The surface covered by this nanobody was a patch of β-strands and nearby loops on a PilZ domain-containing protein from Sphingomonas, where aromatic and small aliphatic side chains lay among charged ones. All structures and binding effects described here were computed, and however reasonable they seem, none was measured.

Target sequence: MNPIDHETNDARFGRFAQTDRRANPRTPTALTATIRASGEVRRIKGEVADVSVEGCKVFTWGLHEGDEVWVAIAHLSPMPATVVWSREGVVGLRFKNPLHQSTVTHLGFL

Starting nanobody: QLQLVESGGGLVQPGGSLRLSCAASGFTFSKYFMAWVRQPHGKGLEYIATIGRTSGLVWYSDSVKGRFTISRDNAKNTLYLQMNSLKPEDTAMYYCARLRLRGERLEIDYKGQGTQVTVSS

Folding the sequences together gives this model.
Amino acid sequence: MNPIDHETNDARFGRFAQTDRRANPRTPTALTATIRASGEVRRIKGEVADVSVEGCKVFTWGLHEGDEVWVAIAHLSPMPATVVWSREGVVGLRFKNPLHQSTVTHLGFL
Amino acid sequence: QLQLVESGGGLVQPGGSLRLSCAASGFTFSKYFMAWVRQPHGKGLEYIATIGRTSGLVWYSDSVKGRFTISRDNAKNTLYLQMNSLKPEDTAMYYCARLRLRGERLEIDYKGQGTQVTVSS
Repeated sequence: MNPIDHETNDARFGRFAQTDRRANPRTPTALTATIRASGEVRRIKGEVADVSVEGCKVFTWGLHEGDEVWVAIAHLSPMPATVVWSREGVVGLRFKNPLHQSTVTHLGFL
Repeated sequence: QLQLVESGGGLVQPGGSLRLSCAASGFTFSKYFMAWVRQPHGKGLEYIATIGRTSGLVWYSDSVKGRFTISRDNAKNTLYLQMNSLKPEDTAMYYCARLRLRGERLEIDYKGQGTQVTVSS
């Protein structure tokens, strides 16, 4: 489906990364992600839009809802996750094992 | 003032090349996905290439894949489109676009004034 080029109010351009951590929770850094579908050797590059203990949103292509994947965020070891939704250019991942909050906080500083 | 200013368009023969540039200002360029979109005369907008916040994540439409290369230089706040092997059907107004995540969808939230590319046989 092609995006619709209708006007977008800048006030509606939400701060999807302005979350709870310290005084500037959304640092302007590009957290990378490497994603591999279970049973495949090919790795897909992505850029993390946000992260929580339960999951993350990742800018990427080539994944579909229901896919089981391994996702490595920045320097972390690969983690099992499920694609819970997929839109053109963005996917939502749910971690099989929730992250510790200290890990999420650490990633916000990168 | 948010601005996206395209340049580098012009008249070129089939098989030729052009390099488009887009100077961005008024926002933190490195935080946004960017795209090139085009509009042939009398037709709607067509996404042709999208690039992530770094140069490592790119997408191309089938109509340009293999011929066009999107790139960016975050230190210079500039987006580029290298267009090779140009065809008459590439004739269009070319726009630099800033993308924003809106819920679960990546959408254009600002588009420049455009630069005309004309490929004449």

Residues are numbered sequentially along each chain, not by an antibody scheme. Every mutation was made in the binder, on the best version so far, called the working design.

## Mutant 1: Gly56→Ile/Leu101→Ile

Predicted binding was reduced by Gly56→Ile/Leu101→Ile, in the second and third binding loops (CDR2 and CDR3). Neither this mutant nor the starting nanobody could be placed reliably on the target, so contacts offered no explanation.

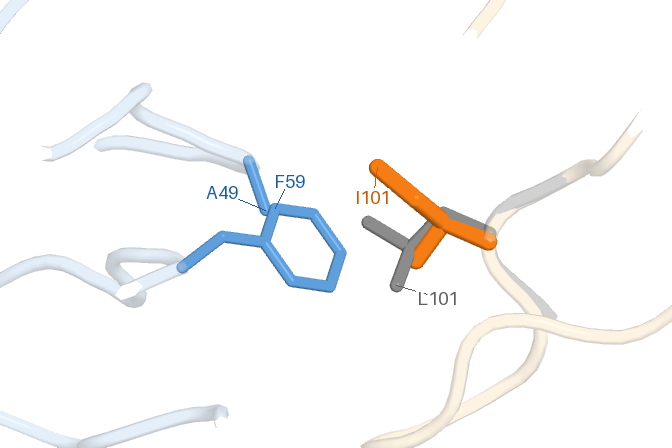
Leu101→Ile is shown with the old binder laid onto the new pose, the old side chain in gray, the new in orange, and target Ala49 and Phe59 in blue. These views use one predicted model apiece and draw its polar contacts as dashes; the text counts only contacts that most of the models share.

## Mutant 2: Lys31→Ser/Glu104→Arg

Lys31→Ser/Glu104→Arg outperformed the start in silico and became the working design. A credible pose emerged, with Arg104 against target Trp85 despite the nearby positive charge of target Arg87. Ser31, in CDR1, made no lasting contact. Arginine stacks well on aromatic rings, which may have helped, but the two mutations were not tested separately.

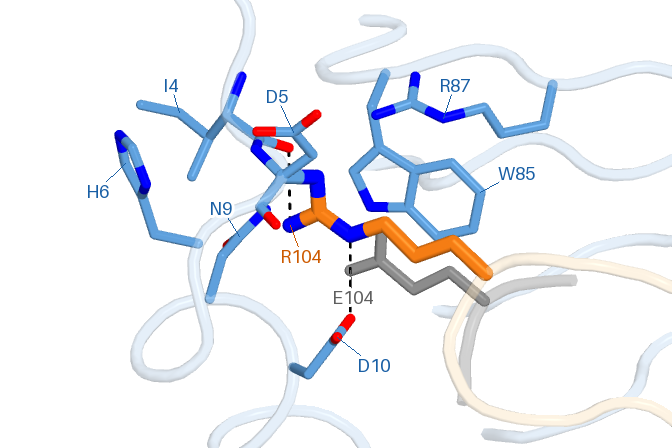
Glu104→Arg is shown with target Trp85 and Arg87.

## Mutant 3: Gly52→Lys/Leu57→Gln

Predicted affinity fell sharply with Gly52→Lys/Leu57→Gln. Gly52 had grazed target Glu47, and Leu57 had rested on target Gly46, Glu47, Phe59 and Trp61. The mutant had no dependable pose, perhaps through crowding at 52, lost hydrophobic contact at 57, or both.

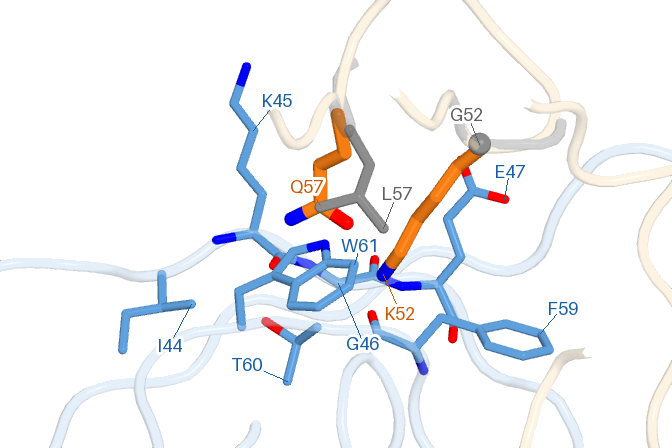
Gly52→Lys/Leu57→Gln is overlaid on the earlier pose, near target Glu47, Phe59 and Trp61.

## Mutant 4: Leu106→Tyr

Leu106→Tyr was computed to be strongly unfavorable. The leucine had lain against target Phe59, whereas the tyrosine mutant could not be placed with confidence. Its polar hydroxyl may have been poorly accommodated beside that nonpolar ring.

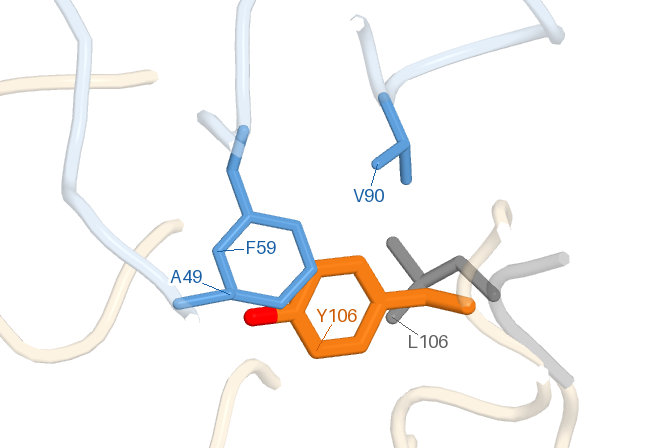
Leu106→Tyr is overlaid on the earlier pose, near target Ala49, Phe59 and Val90.

## Mutant 5: Trp59→Val/Leu101→Ile

Trp59→Val/Leu101→Ile underperformed badly in silico. Binder Trp59 had met target Trp61, and Leu101 had touched target Phe59 and Val90, but no reliable pose remained. Loss of the broad indole ring was a plausible cause, though the isoleucine could also have contributed.

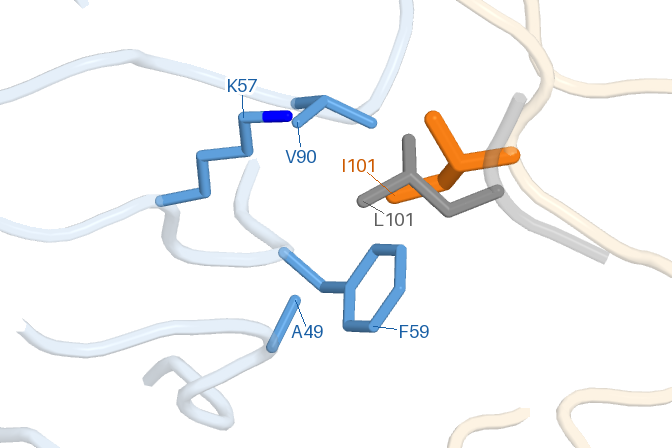
Leu101→Ile is overlaid on the earlier pose, near target Phe59 and Val90.

## Mutant 6: Leu101→Val

Predicted affinity rose with Leu101→Val, which was carried forward. The binder adopted a different pose, and residue 101 exchanged target Phe59 and Val90 for target Ala49 and Lys57. The shorter side chain may have fitted well against the alanine methyl and the lysine's hydrocarbon stem, although the rearrangement made a local cause uncertain.

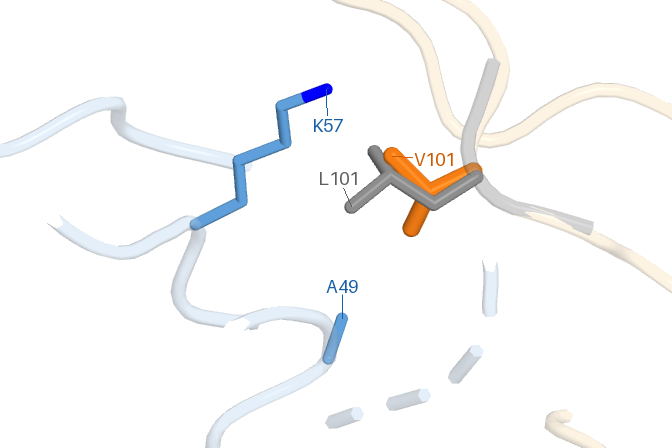
Leu101→Val is shown in the new pose with target Ala49 and Lys57.

## Mutant 7: Arg100→Glu

Arg100→Glu left predicted binding essentially unchanged and was not kept. The pose shifted, but neither side chain engaged the target consistently, which probably explained why reversing the charge mattered so little.

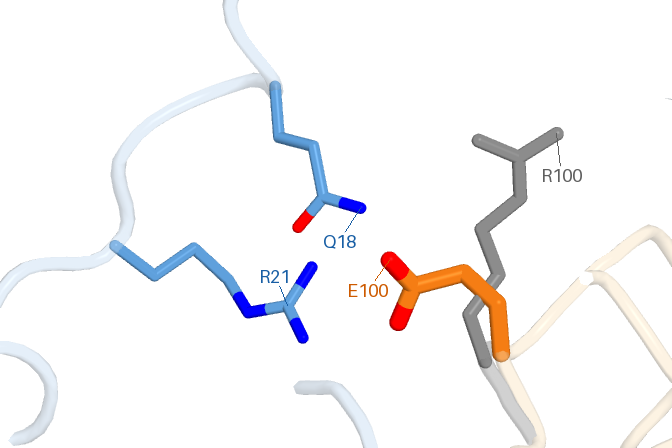
Arg100→Glu is shown in the new pose with target Gln18 and Arg21.

## Mutant 8: Leu106→Phe

Leu106→Phe was computed to be favorable and joined the working design. Leucine had by now touched only target Val90; phenylalanine, in a shifted pose, reached target Phe59 as well. A nonpolar ring seemed suited to spanning the two. The contrast with tyrosine pointed to the hydroxyl, although tyrosine had been tried before Val101 changed the pose.

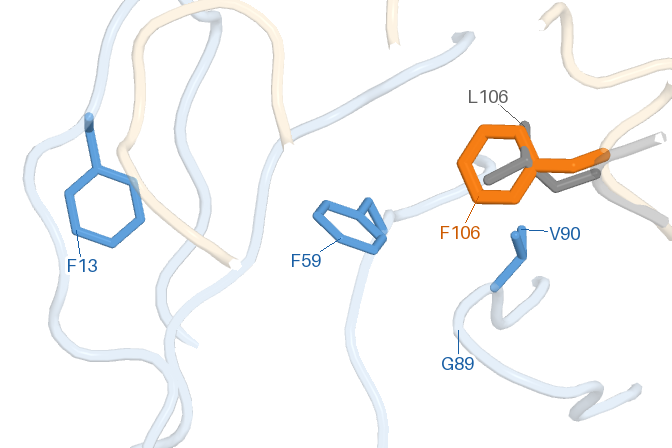
Leu106→Phe is shown with target Phe13, Phe59 and Val90.

## Mutant 9: Gly56→Asp

With Gly56→Asp, predicted affinity fell. Glycine had made no persistent contact, and aspartate only brushed target Lys45. As the pose shifted, binder Leu57 reached target Trp61, but binder Thr54 and Ser55 lost their hydrogen bonds to the target's Ala30 backbone and Glu47, respectively. Glycine may have allowed a loop shape that positioned its neighbors.

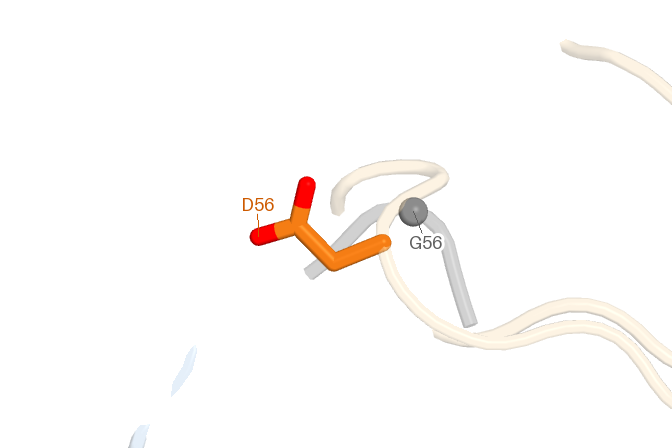
Gly56→Asp is shown in the new pose, with no target residue close enough to draw.

## Mutant 10: Arg53→Pro

Arg53→Pro greatly reduced predicted binding. Arginine had lain against target Glu47, forming a salt bridge and a backbone hydrogen bond with it, and had also hydrogen-bonded to the backbone of target Val48. Proline merely rested on target Phe59 in a different pose. Having neither a charge nor a hydrogen-bond donor, it was presumably a poor partner for this polar site.

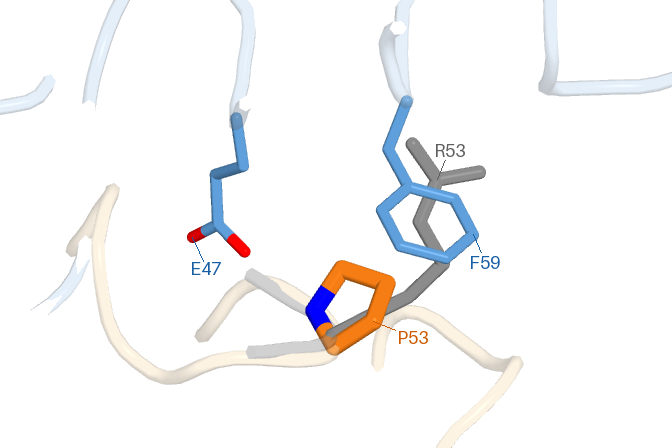
Arg53→Pro is shown in the new pose with target Glu47 and Phe59.

## Mutant 11: Phe33→Thr

Phe33→Thr underperformed by a wide margin in silico. The ring had covered target Glu47, Ala49 and Phe59, and without it no convincing pose was found. Threonine was probably too small and polar to fill that space.

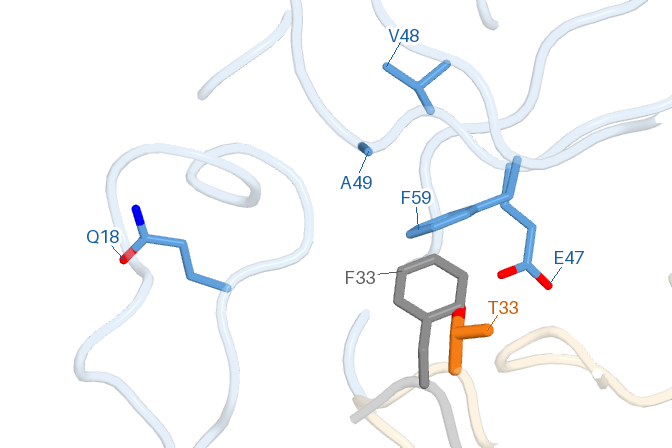
Phe33→Thr is shown with target Glu47, Ala49 and Phe59.

## Mutant 12: Arg53→Ile/Trp59→Arg

Predicted affinity fell steeply for Arg53→Ile/Trp59→Arg. The pair removed both the salt bridge to target Glu47 and an indole that had spanned target Phe59, Trp61, Glu88 and Gly89. The binder's placement became uncertain, and either loss might have been enough.

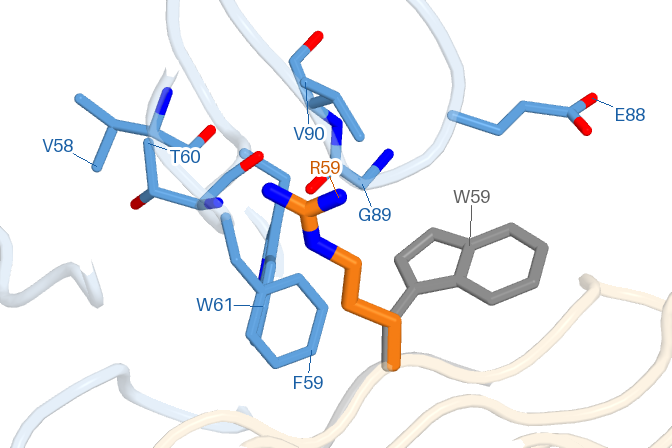
Trp59→Arg is overlaid on the earlier pose, near target Phe59, Trp61 and Glu88.

## Mutant 13: Arg104→Ile

Arg104→Ile was computed to be highly unfavorable. Arginine had leaned on target Trp85, while isoleucine gave no trustworthy pose. Hydrophobicity alone seemed insufficient here: the tryptophan may have favored arginine's reach and its flat, positively charged end.

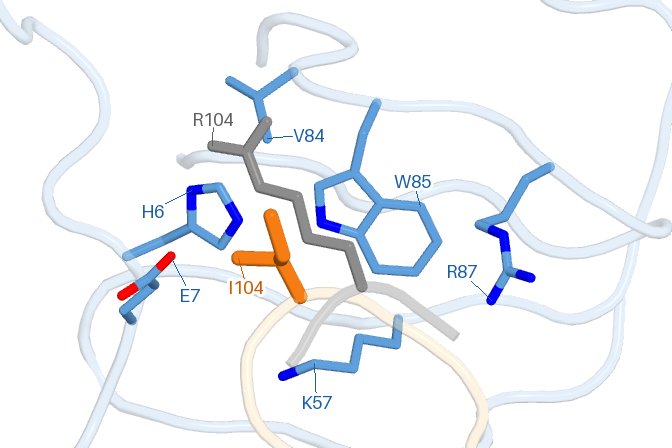
Arg104→Ile is shown with target Trp85 and Arg87.

## Mutant 14: Arg53→Lys

Arg53→Lys reduced predicted binding. Lysine kept the packing and backbone hydrogen bond with target Glu47, but lost the salt bridge and the bond to target Val48. The pose shifted, bringing binder Arg105 against target Arg87. Charge alone apparently could not replace arginine's branched tip, which can donate hydrogen bonds in several directions.

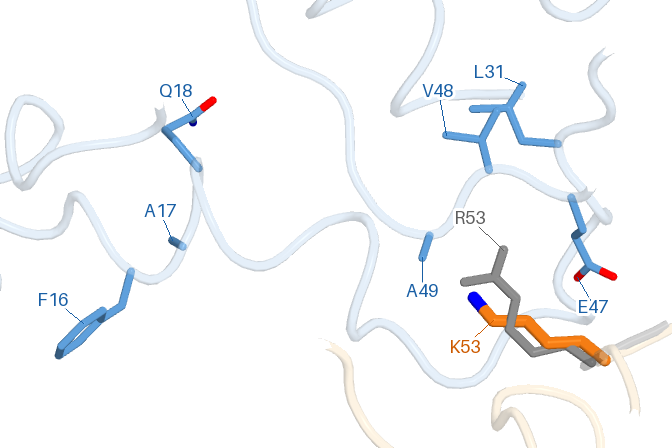
Arg53→Lys is shown with target Glu47 and Val48.

## Mutant 15: Val58→Thr/Val101→Leu

Predicted binding was about the same with Val58→Thr/Val101→Leu, so the working design stood. Either residue at 58 only skimmed target Phe59 and Trp61. In a shifted pose, Leu101 kept target Lys57 and Val90 but lost Ala49, and binder Arg104 approached target Arg87. The contacts did not explain why valine's earlier advantage disappeared in this combination.

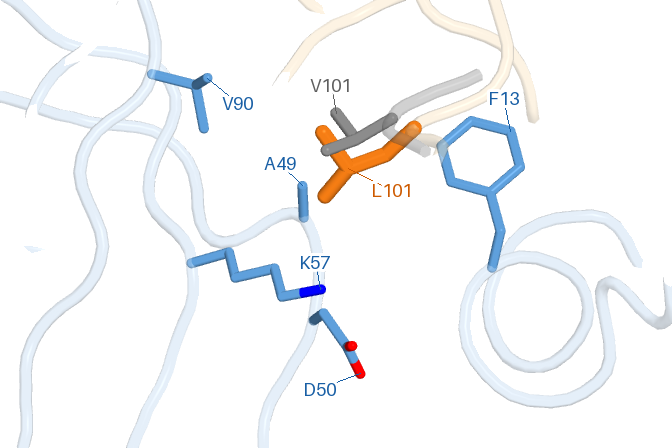
Val101→Leu is shown in the new pose with target Ala49, Lys57 and Val90.

## Mutant 16: Gly56→Asn/Leu57→Phe

Gly56→Asn/Leu57→Phe underperformed severely in silico. Asn56 scarcely reached target Glu7, Phe57 added target Glu47 to leucine's partners (target Lys45, Gly46 and Phe59), and binder Ser31 met target Pro28. Yet the shift broke the same binder Thr54 and Ser55 hydrogen bonds as Gly56→Asp had, suggesting that extra packing could not make up for them.

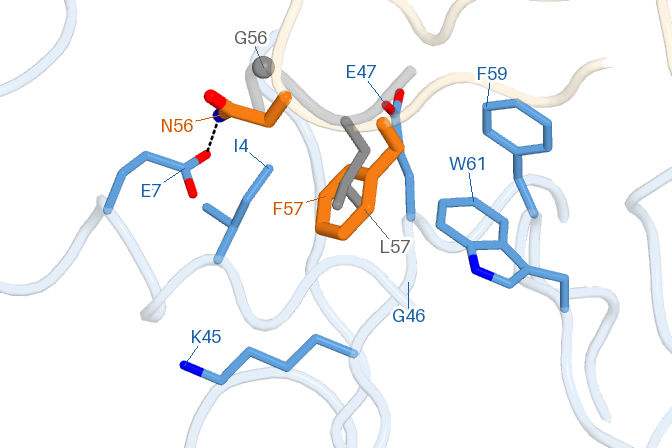
Gly56→Asn/Leu57→Phe is shown with target Glu7, Lys45, Glu47 and Phe59.

## Mutant 17: Ser55→Phe

Ser55→Phe was computed to be unfavorable. The ring touched target Thr32 and Glu47 but could not reproduce serine's hydrogen bond to the latter. The pose shifted: binder Thr54 lost its bond to target Ala30, binder Leu57 traded target Lys45 for Trp61, and binder Trp59 left that tryptophan. A small hydroxyl side chain seemed the better match.

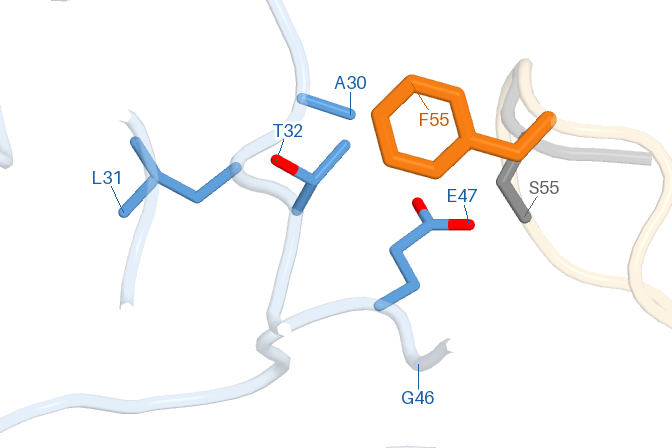
Ser55→Phe is shown in the new pose with target Ala30, Thr32 and Glu47.

## Mutant 18: Ser30→Arg/Leu57→Asp

Predicted binding was much reduced by Ser30→Arg/Leu57→Asp, and no clear pose survived. Ser30 had only grazed target Pro28, whereas Leu57 had covered target Lys45, Gly46 and Phe59. Putting a carboxylate on that patch, near target Glu47, was the likelier cause, though it was not isolated.

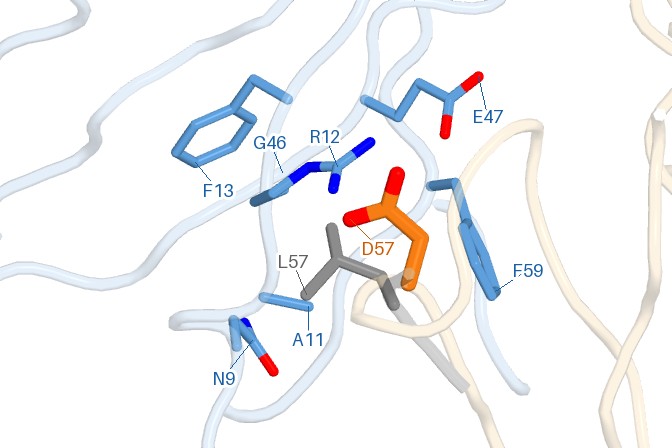
Leu57→Asp is overlaid on the earlier pose, near target Gly46, Glu47 and Phe59.

## Mutant 19: Phe33→Tyr

With Phe33→Tyr, predicted affinity fell a long way. Phenylalanine had fitted against target Glu47, Ala49 and Phe59, but the mutant lacked a reliable pose. Together with the threonine result, this suggested a snug site with little tolerance for a hydroxyl.

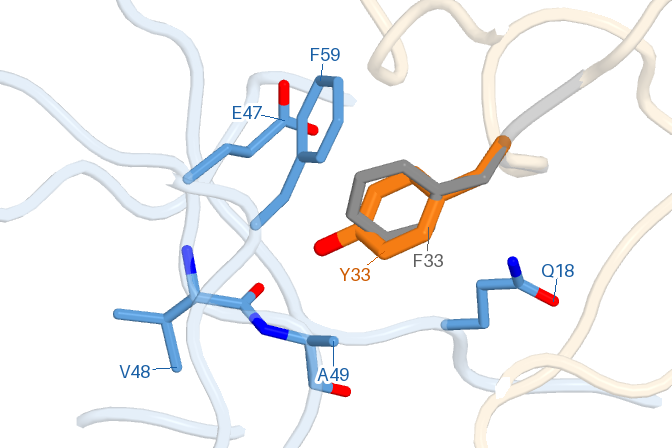
Phe33→Tyr is overlaid on the earlier pose, near target Glu47, Ala49 and Phe59.

## The final design

The best design was mutant 8, carrying Lys31→Ser/Leu101→Val/Glu104→Arg/Leu106→Phe. It far outperformed the start in silico, although its interface was predicted with only moderate confidence.

Final sequence: QLQLVESGGGLVQPGGSLRLSCAASGFTFSSYFMAWVRQPHGKGLEYIATIGRTSGLVWYSDSVKGRFTISRDNAKNTLYLQMNSLKPEDTAMYYCARLRVRGRRFEIDYKGQGTQVTVSS

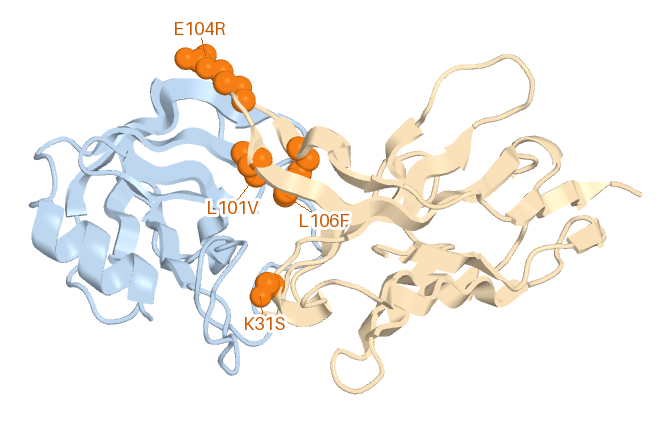
The final complex is shown with the target in pale blue, the binder in pale orange and the side chains that differ from the start as orange spheres.

## What this target wanted from a binder

The predictions favored nonpolar cover for target Phe59 and its neighbors, supplied by binder Phe33, Leu57, Trp59 and Phe106, though the evidence for positions 57 and 59 came only from paired mutations. They also favored an aliphatic residue at binder position 101, where valine beat leucine when compared alone, and arginine at 104 against target Trp85.

Around target Glu47, the preferred partners were binder Arg53 and Ser55, with Thr54 bonding to the target's Ala30 backbone and Gly56 apparently shaping the loop. The changes to avoid in the binder, on these predictions, were tyrosine at 33 or 106, a small polar residue at 33, probably polar residues at 57, and replacements of Arg53, Ser55, Gly56 or Arg104, including those that gained packing at the expense of hydrogen bonds.